Designing a nanobody against ribosomal protein bS6

The target is small ribosomal subunit protein bS6 from Sediminispirochaeta: MRTYELTTIFKMSDEEFSKGKEFVSAELEKAGATIKSQEDKGIREFAYPIKKEKRGRYLYLETELNPAKVIDLERAFLLSDSVLKFLFVKKES

The starting nanobody, numbered sequentially along its chain: QVQLVESGGGLVQVGGSLRLSCVVSGSISSLGLIGWYRQAPGKRREMVADIFADGIIAYAGSVKGRFTISRDNAKKTSYLQMNNVKPEDTGVYYCRLLSSGSYWGQGTQVTVSS

The predicted pose of the binder on its target:
Amino acid sequence: MRTYELTTIFKMSDEEFSKGKEFVSAELEKAGATIKSQEDKGIREFAYPIKKEKRGRYLYLETELNPAKVIDLERAFLLSDSVLKFLFVKKES
Amino acid sequence: QVQLVESGGGLVQVGGSLRLSCVVSGSISSLGLIGWYRQAPGKRREMVADIFADGIIAYAGSVKGRFTISRDNAKKTSYLQMNNVKPEDTGVYYCRLLSSGSYWGQGTQVTVSS
């Protein structure tokens, strides 16, 4: 188990943000991860549209998970229409 | 290890331009997300712009259209071009690297004078 910083970006409507957040939480739980914290970083404006979205809502998470599960999570997030962008970064102790 | 060094800060007149640089050095296999943040006296550090390795770029609404973030992966460098600066742009500008770890630079002061 290691601590990861996970940056996620969702579509900006409250409905789409909630859907995306629930999807990410469900996938993390399925992988046996523990969400230590999460923070809504608000709306950012893209230089160029992503999946036809001009803006996105950032959610920052700190999570403990088995490093072996990261690739499966990345695959799930890549296939999701709810997640515009994500990045896992291993946190230094 | 890994170090981030900002440069290019200084005094600039309202409406003027300034270009900041952030050079990443040390042992790192790849660059992931590079971000620029700023902190005005007595205020929280806030995101200004970020750029992902695949070229996705986002800005805080207060700087969109005035600031441009870029990166040169070969030089391990990010640039923040600040145009049409305003007094509220005054602060210490930090770069941050999210890759195989999370790293911050020491900051560079930008002061906008009228």

All structures and binding outcomes here are computed predictions, and none is an experimental measurement.

1. What does G32K, in the binder's CDR1, do to the starting design? Predicted affinity increases, and this mutant becomes the running best. Gly32 has no steady contact, whereas Lys32 rests against Leu87 in a target strand. Binder Leu98 also gains target Leu87 and Val89, and binder Met47 gains target Tyr58. Lysine's long hydrocarbon stem probably helps cover this nonpolar patch.

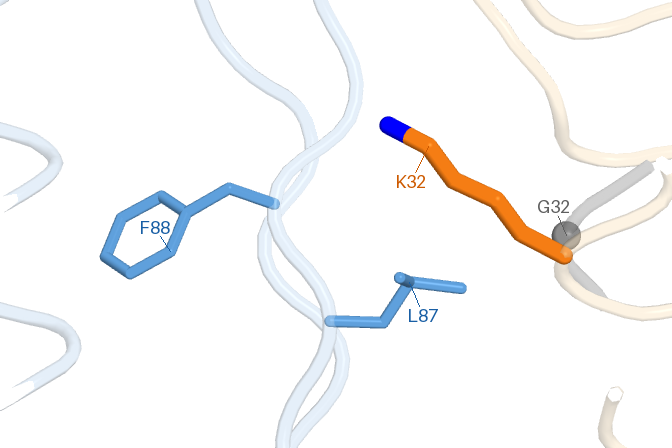
G32K near target Leu87 and Phe88, with the old side chain in gray, the new one in orange and target residues in blue. These views use one predicted model apiece and draw its polar contacts as dashes; a bond that most other predictions lack is treated as absent in the text.

2. What happens with Y59I in CDR2 plus G101E and Y103T in CDR3? Predicted affinity decreases sharply, and the mutant cannot be placed reliably on the target. In the running best, binder Tyr59 makes a backbone hydrogen bond with target Glu45, while Gly101 grazes target Val89 and Lys90 and Tyr103 grazes target Glu92. Losing two aromatic rings may matter, but the edits cannot be separated.

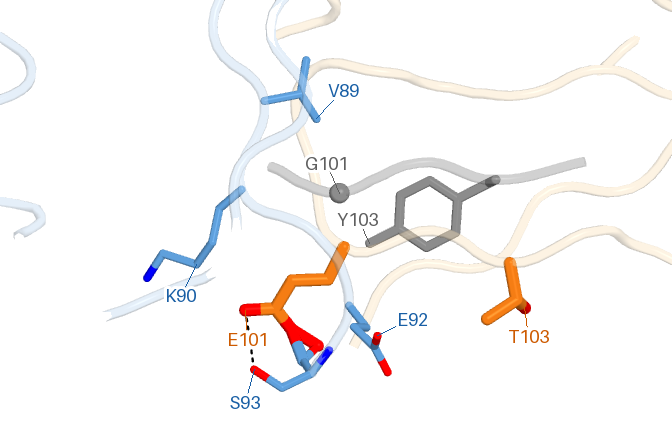
G101E and Y103T near target Val89, Lys90, Glu92 and Ser93.

3. How do L33K, F52D and L98G, one in each CDR, fare together? They are predicted to be strongly deleterious, leaving no trustworthy model of the complex. All three original side chains make hydrophobic contacts with the target: Leu33 with Leu87, Phe52 with Ile9 and Lys85, and Leu98 with Leu87 and Val89. Two charges and a glycine are probably poor substitutes on this surface.

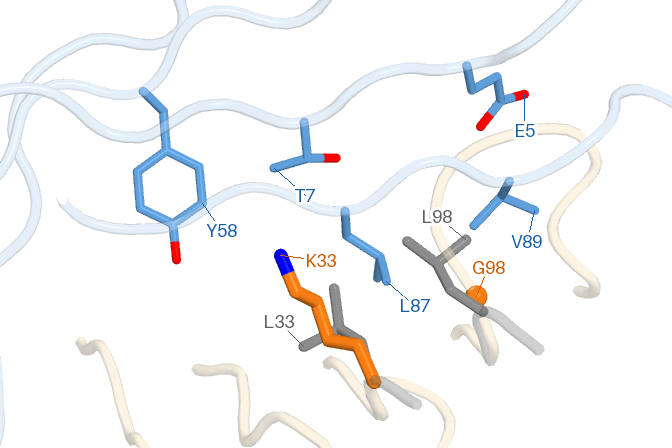
L98G and L33K, laid onto the earlier design's pose, with target Glu5, Thr7, Tyr58, Leu87 and Val89.

4. What about K32N, A58F and S99E? A large decrease in affinity is predicted, and the binding position becomes uncertain. Binder Lys32 had covered target Leu87, Ala58 in CDR2 had sat against target Phe46 and Tyr58, and Ser99 in CDR3 had brushed target Val89. Phenylalanine may overfill the alanine's space, though either other edit could contribute.

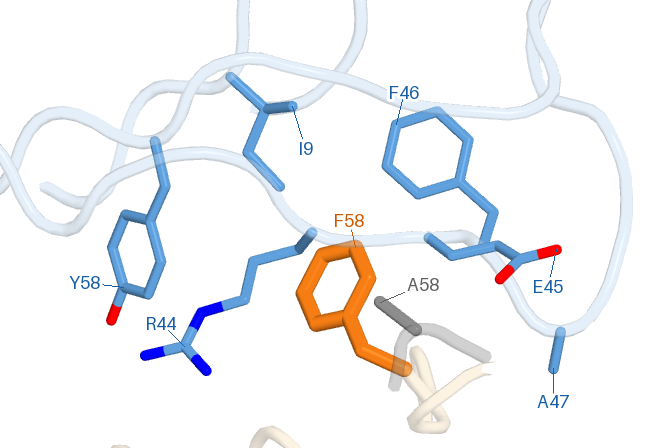
A58F among target Ile9, Arg44, Glu45, Phe46, Ala47 and Tyr58.

5. What is the effect of D50N in CDR2 with R96D and S102K in CDR3? The set is predicted to be deleterious. Binder Asn50 keeps the aspartate's hydrogen bond to target Tyr58 and adds one to target Arg44. However, Asp96 loses the arginine's salt bridge to target Glu5, and Lys102 holds no steady contact. The binder shifts, gaining a contact from Phe52 to target Leu87 but losing others at target Tyr58 and Leu87. Putting an acid where Glu5 had a positive partner is a plausible cause.

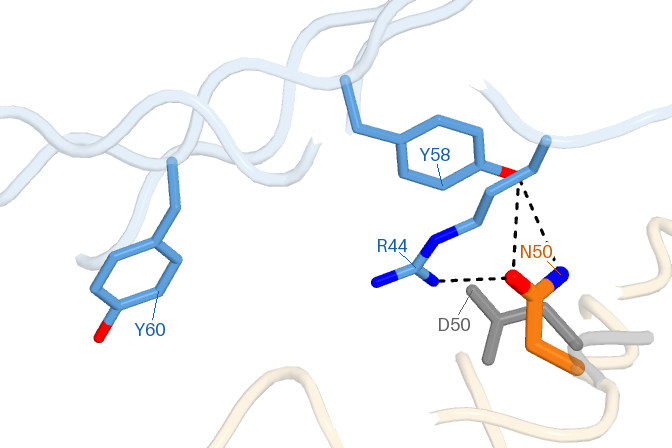
D50N beside target Arg44, Tyr58 and Tyr60.

6. How does the binder respond to A58F and S99E, this time with G101S? Predicted affinity decreases steeply, with no dependable binding arrangement. Binder Lys32 is intact here, so its loss is not needed for such a drop. Crowding at target Phe46 and Tyr58, or a new charge near target Val89, could be responsible, and Ser101 cannot be cleared either.

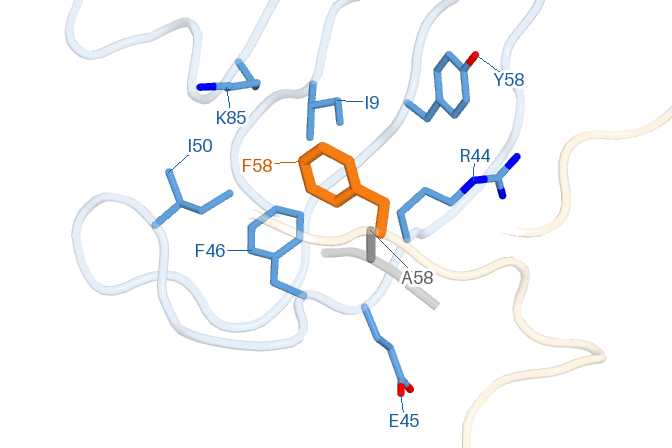
A58F with target Ile9, Arg44, Glu45, Phe46, Ile50, Tyr58 and Lys85.

7. What follows from K32I, D50G and I56M? The combination is predicted to be highly deleterious, and its placement is unresolved. Glycine cannot supply binder Asp50's side-chain hydrogen bond to target Tyr58. The other edits reshape side chains that touched the target, Lys32 at Leu87 and CDR2's Ile56 at Ile50 and Lys85. Their individual effects are unknown.

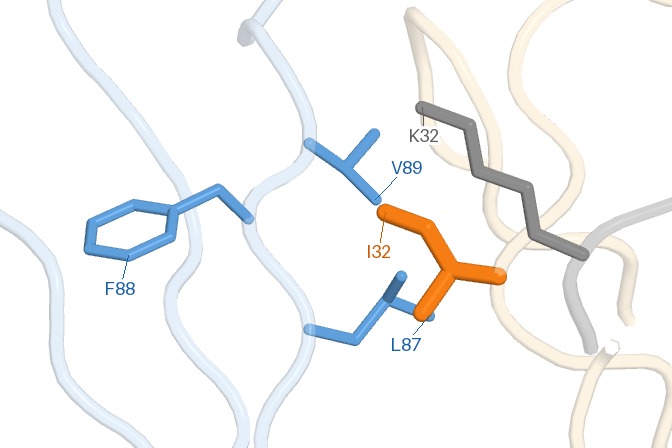
K32I, laid onto the earlier design's pose, near target Leu87, Phe88 and Val89.

8. What does F52L do alone? It brings a large decrease in predicted affinity, and no reliable complex emerges. Binder Phe52 lies against target Ile9 and Lys85. Leucine is also hydrophobic, so the ring's size and flat shape appear to matter beyond greasiness alone.

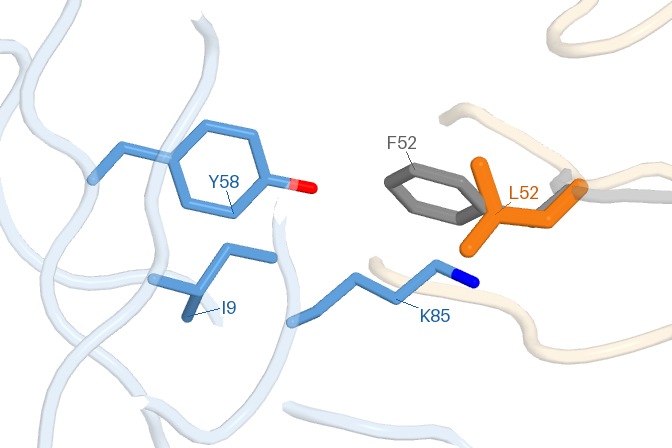
F52L, laid onto the earlier design's pose, with target Ile9, Tyr58 and Lys85.

9. And Y59D alone? This edit is predicted to be severely deleterious, leaving the binder's position in doubt. Binder Tyr59 bonds to target Glu45 through its backbone, which aspartate also has, so that contact does not explain the result. The ring may support the binder's local structure, and a negative charge near Glu45 could add repulsion.

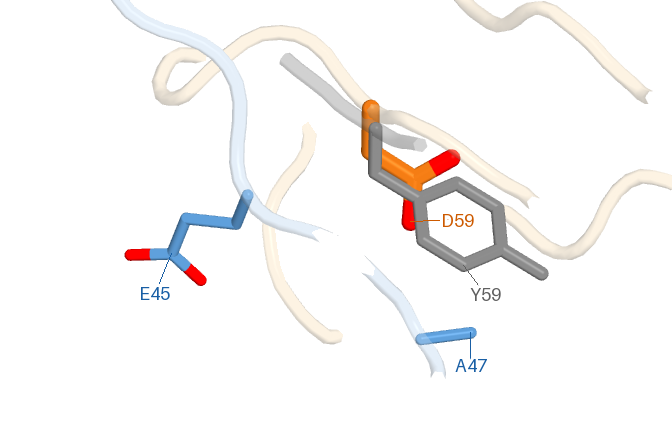
Y59D near target Glu45 and Ala47.

10. How do Y59R, L98T and S102N perform? Predicted affinity decreases greatly. Yet binder Arg59 keeps the backbone bond to target Glu45, and Thr98 still touches target Leu87 and Val89. Asn102 even turns the serine's glancing contacts into a hydrogen bond with target Glu5 and packing against Val89. The contacts do not account for the drop, although every mutant lacking Tyr59 so far has fared poorly.

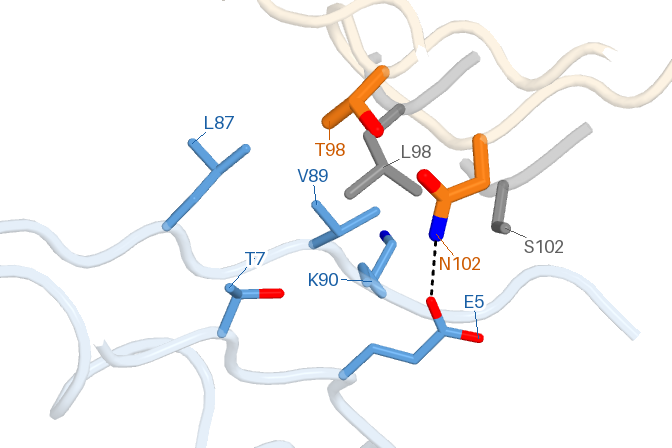
L98T and S102N with target Glu5, Thr7, Leu87, Val89 and Lys90.

11. What comes of I56L, G101Y and S102A? The set is predicted to be beneficial and becomes the running best. Binder Leu56 adds target Phe46 to the isoleucine's contacts with Ile50 and Lys85. Where glycine only skimmed the surface, Tyr101 hydrogen bonds to target Arg2 and lies along Lys90, Lys91 and Glu92. Ala102 touches only lightly. Binder Ser100 gains a backbone bond with target Lys90, and Phe52 reaches target Leu87 as Leu98 leaves it. The wider contact area probably helps, but the credit is shared.

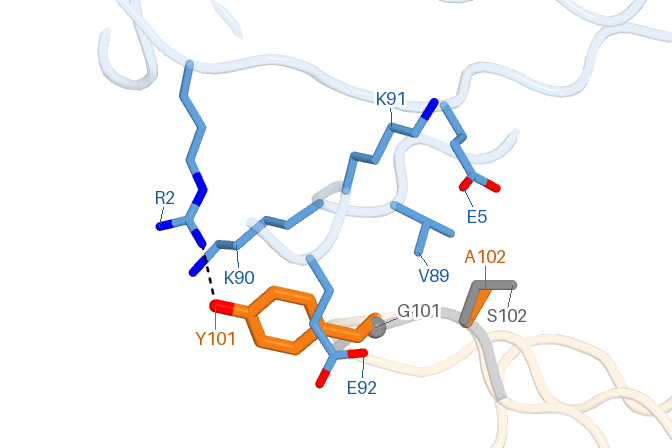
G101Y and S102A with target Arg2, Glu5, Val89, Lys90, Lys91 and Glu92.

12. What difference does L98I make? It is predicted to be neutral, so the running best keeps its leucine. Binder Leu98 touches target Val89, and isoleucine touches both Val89 and Leu87. These equally sized hydrophobic side chains seem interchangeable here, despite the extra contact.

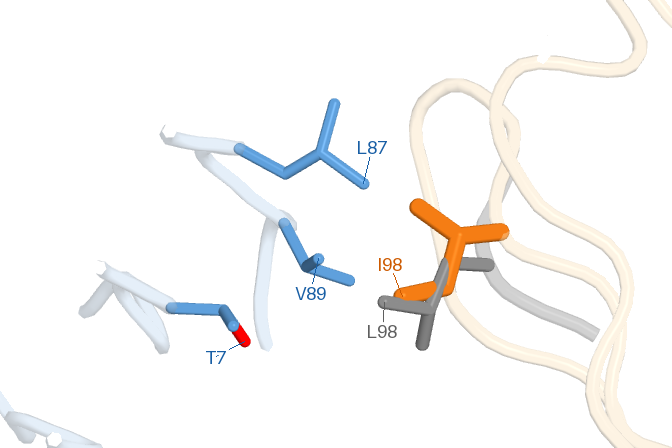
L98I beside target Thr7, Leu87 and Val89.

13. What happens when K32N joins the reversions L56I and Y101G? Predicted affinity decreases sharply. Binder Asn32 still touches target Leu87 but lacks the hydrogen bond that Lys32 makes to target Phe88's backbone in the running best. Ile56 loses target Phe46, Gly101 gives up the tyrosine's hydrogen bond and packing, and Ser100 loses its bond to target Lys90. These losses probably add up.

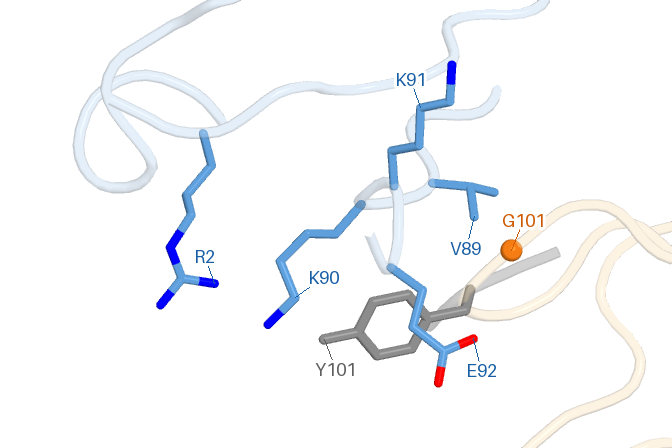
Y101G near target Arg2, Val89, Lys90, Lys91 and Glu92.

14. How do F52I, A58F and Y101S fare? Together they are predicted to be strongly deleterious, with no convincing placement on the target. The mutant removes binder Phe52's ring from target Ile9, Lys85 and Leu87, and Tyr101's ring from target Lys90 through Glu92. It also adds bulk beside target Phe46 and Tyr58. Any of these could contribute.

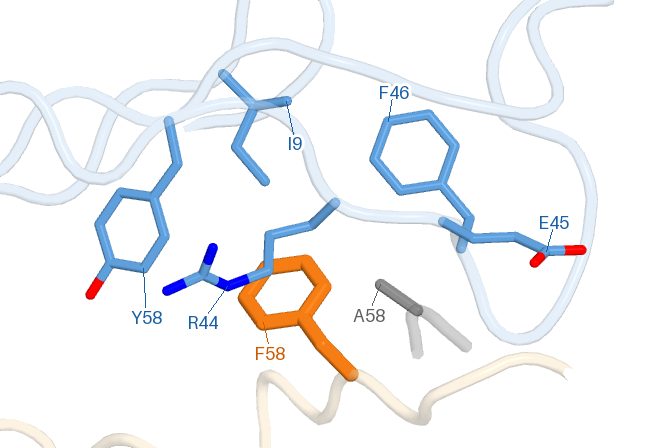
A58F surrounded by target Ile9, Arg44, Glu45, Phe46 and Tyr58.

15. What does L56Y do by itself? The predicted decrease in affinity is large. Binder Leu56 touches target Phe46, Ile50 and Lys85, but tyrosine retains only Ile50. Binder Phe52 also loses target Ile9, and binder Ala58 loses target Tyr58. The rigid ring probably fits badly and unsettles its CDR2 neighbours.

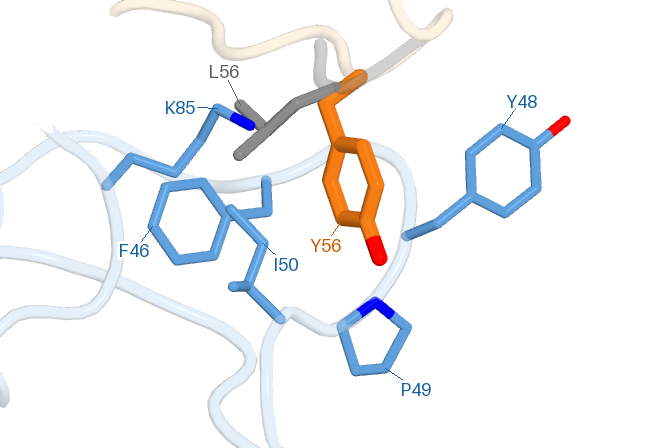
L56Y with target Phe46, Tyr48, Pro49, Ile50 and Lys85.

16. What about Y101S on its own? It is predicted to be deleterious. Serine merely brushes target Val89, Lys90 and Glu92, losing the tyrosine's packing and its hydrogen bond to target Arg2. Binder Ser100's backbone bond and Phe52's contact with target Leu87 also go. Binder Tyr37 gains a hydrogen bond to target Tyr60 and Leu98 regains Leu87, apparently without compensating. This isolates a contribution from Tyr101, probably through the reach of its ring and hydroxyl.

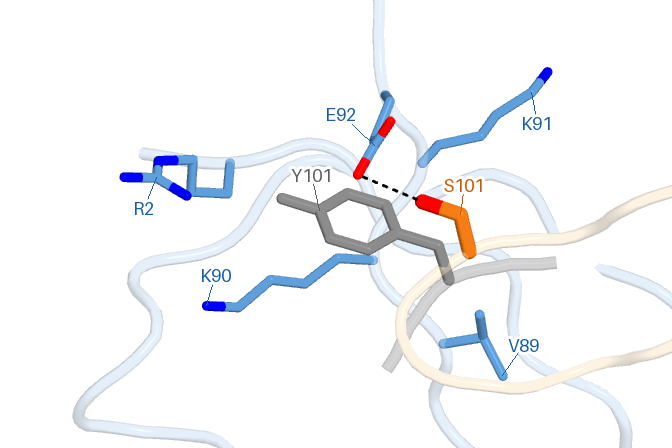
Y101S near target Arg2, Val89, Lys90, Lys91 and Glu92.

17. What is the result of D50H, L56P and S99N? Predicted affinity decreases steeply. Binder His50 still hydrogen bonds to target Tyr58 and also leans against it, while Asn99 only grazes target Phe88 and Val89. Pro56 keeps target Ile50 but loses Phe46 and Lys85. Binder Ala58 and Phe52 lose target Tyr58 and Leu87 respectively, though Tyr37 and Leu98 gain the same contacts as with Y101S. The resemblance to L56Y suggests proline is partly responsible.

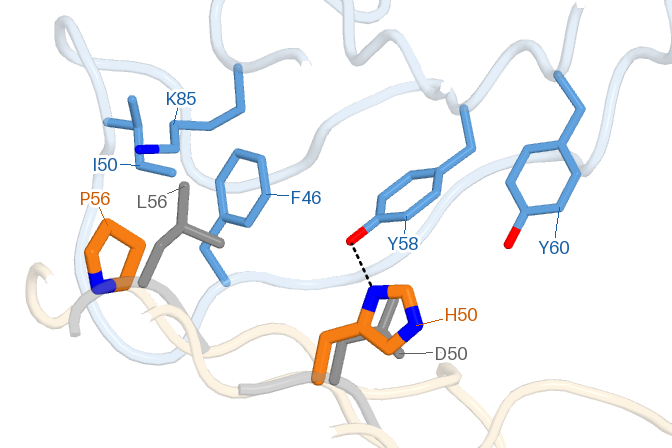
L56P and D50H with target Phe46, Ile50, Tyr58, Tyr60 and Lys85.

The best design overall is mutant 11, carrying G32K, I56L, G101Y and S102A. Its interface is modelled with confidence, and its predicted affinity is far above that of the starting design.

Its sequence is: QVQLVESGGGLVQVGGSLRLSCVVSGSISSLKLIGWYRQAPGKRREMVADIFADGLIAYAGSVKGRFTISRDNAKKTSYLQMNNVKPEDTGVYYCRLLSSYAYWGQGTQVTVSS

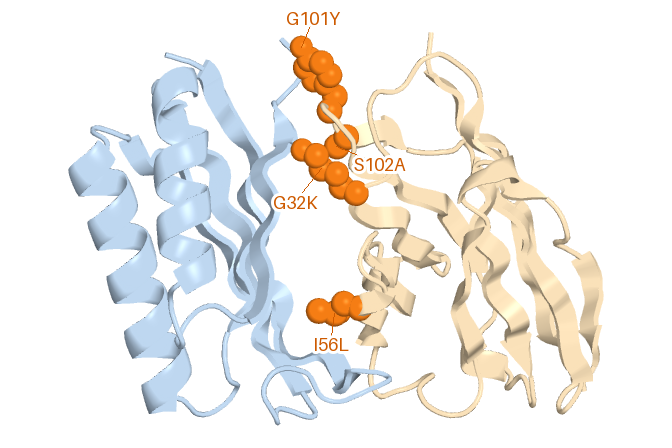
The final complex, with the target in pale blue, the binder in pale orange and side chains that differ from the start as orange spheres.

The predictions favor a binder that covers the target's hydrophobic strand residues with well-fitted side chains. Binder Phe52 supplies an aromatic ring against target Ile9, Lys85 and Leu87. Lys32 and Leu33 also cover target Leu87, and either leucine or isoleucine at binder position 98 suits target Val89. Leu56 fits among target Phe46, Ile50 and Lys85, while binder Ala58 sits against target Phe46 and Tyr58. At binder position 101, tyrosine is favored for reaching target Arg2 and the stretch from Lys90 to Glu92.

Polar contacts complete the modelled interface. Binder Arg96 and Asp54 form salt bridges with target Glu5 and Lys85, and binder Asp50 hydrogen bonds to target Tyr58. The backbones of binder Ile57, Tyr59 and Ser100 pair with those of target Ala47, Glu45 and Lys90. Binder Lys32 and Lys64 bond to the target backbone at Phe88 and Phe46.

On single edits, the predictions disfavor leucine at binder position 52, tyrosine at 56, aspartate at 59 and serine at 101. They also suggest keeping Tyr59 and avoiding bulk at 58, proline at 56 and acids at 96 or 99, although those substitutions, apart from Y59D, appear only alongside other edits.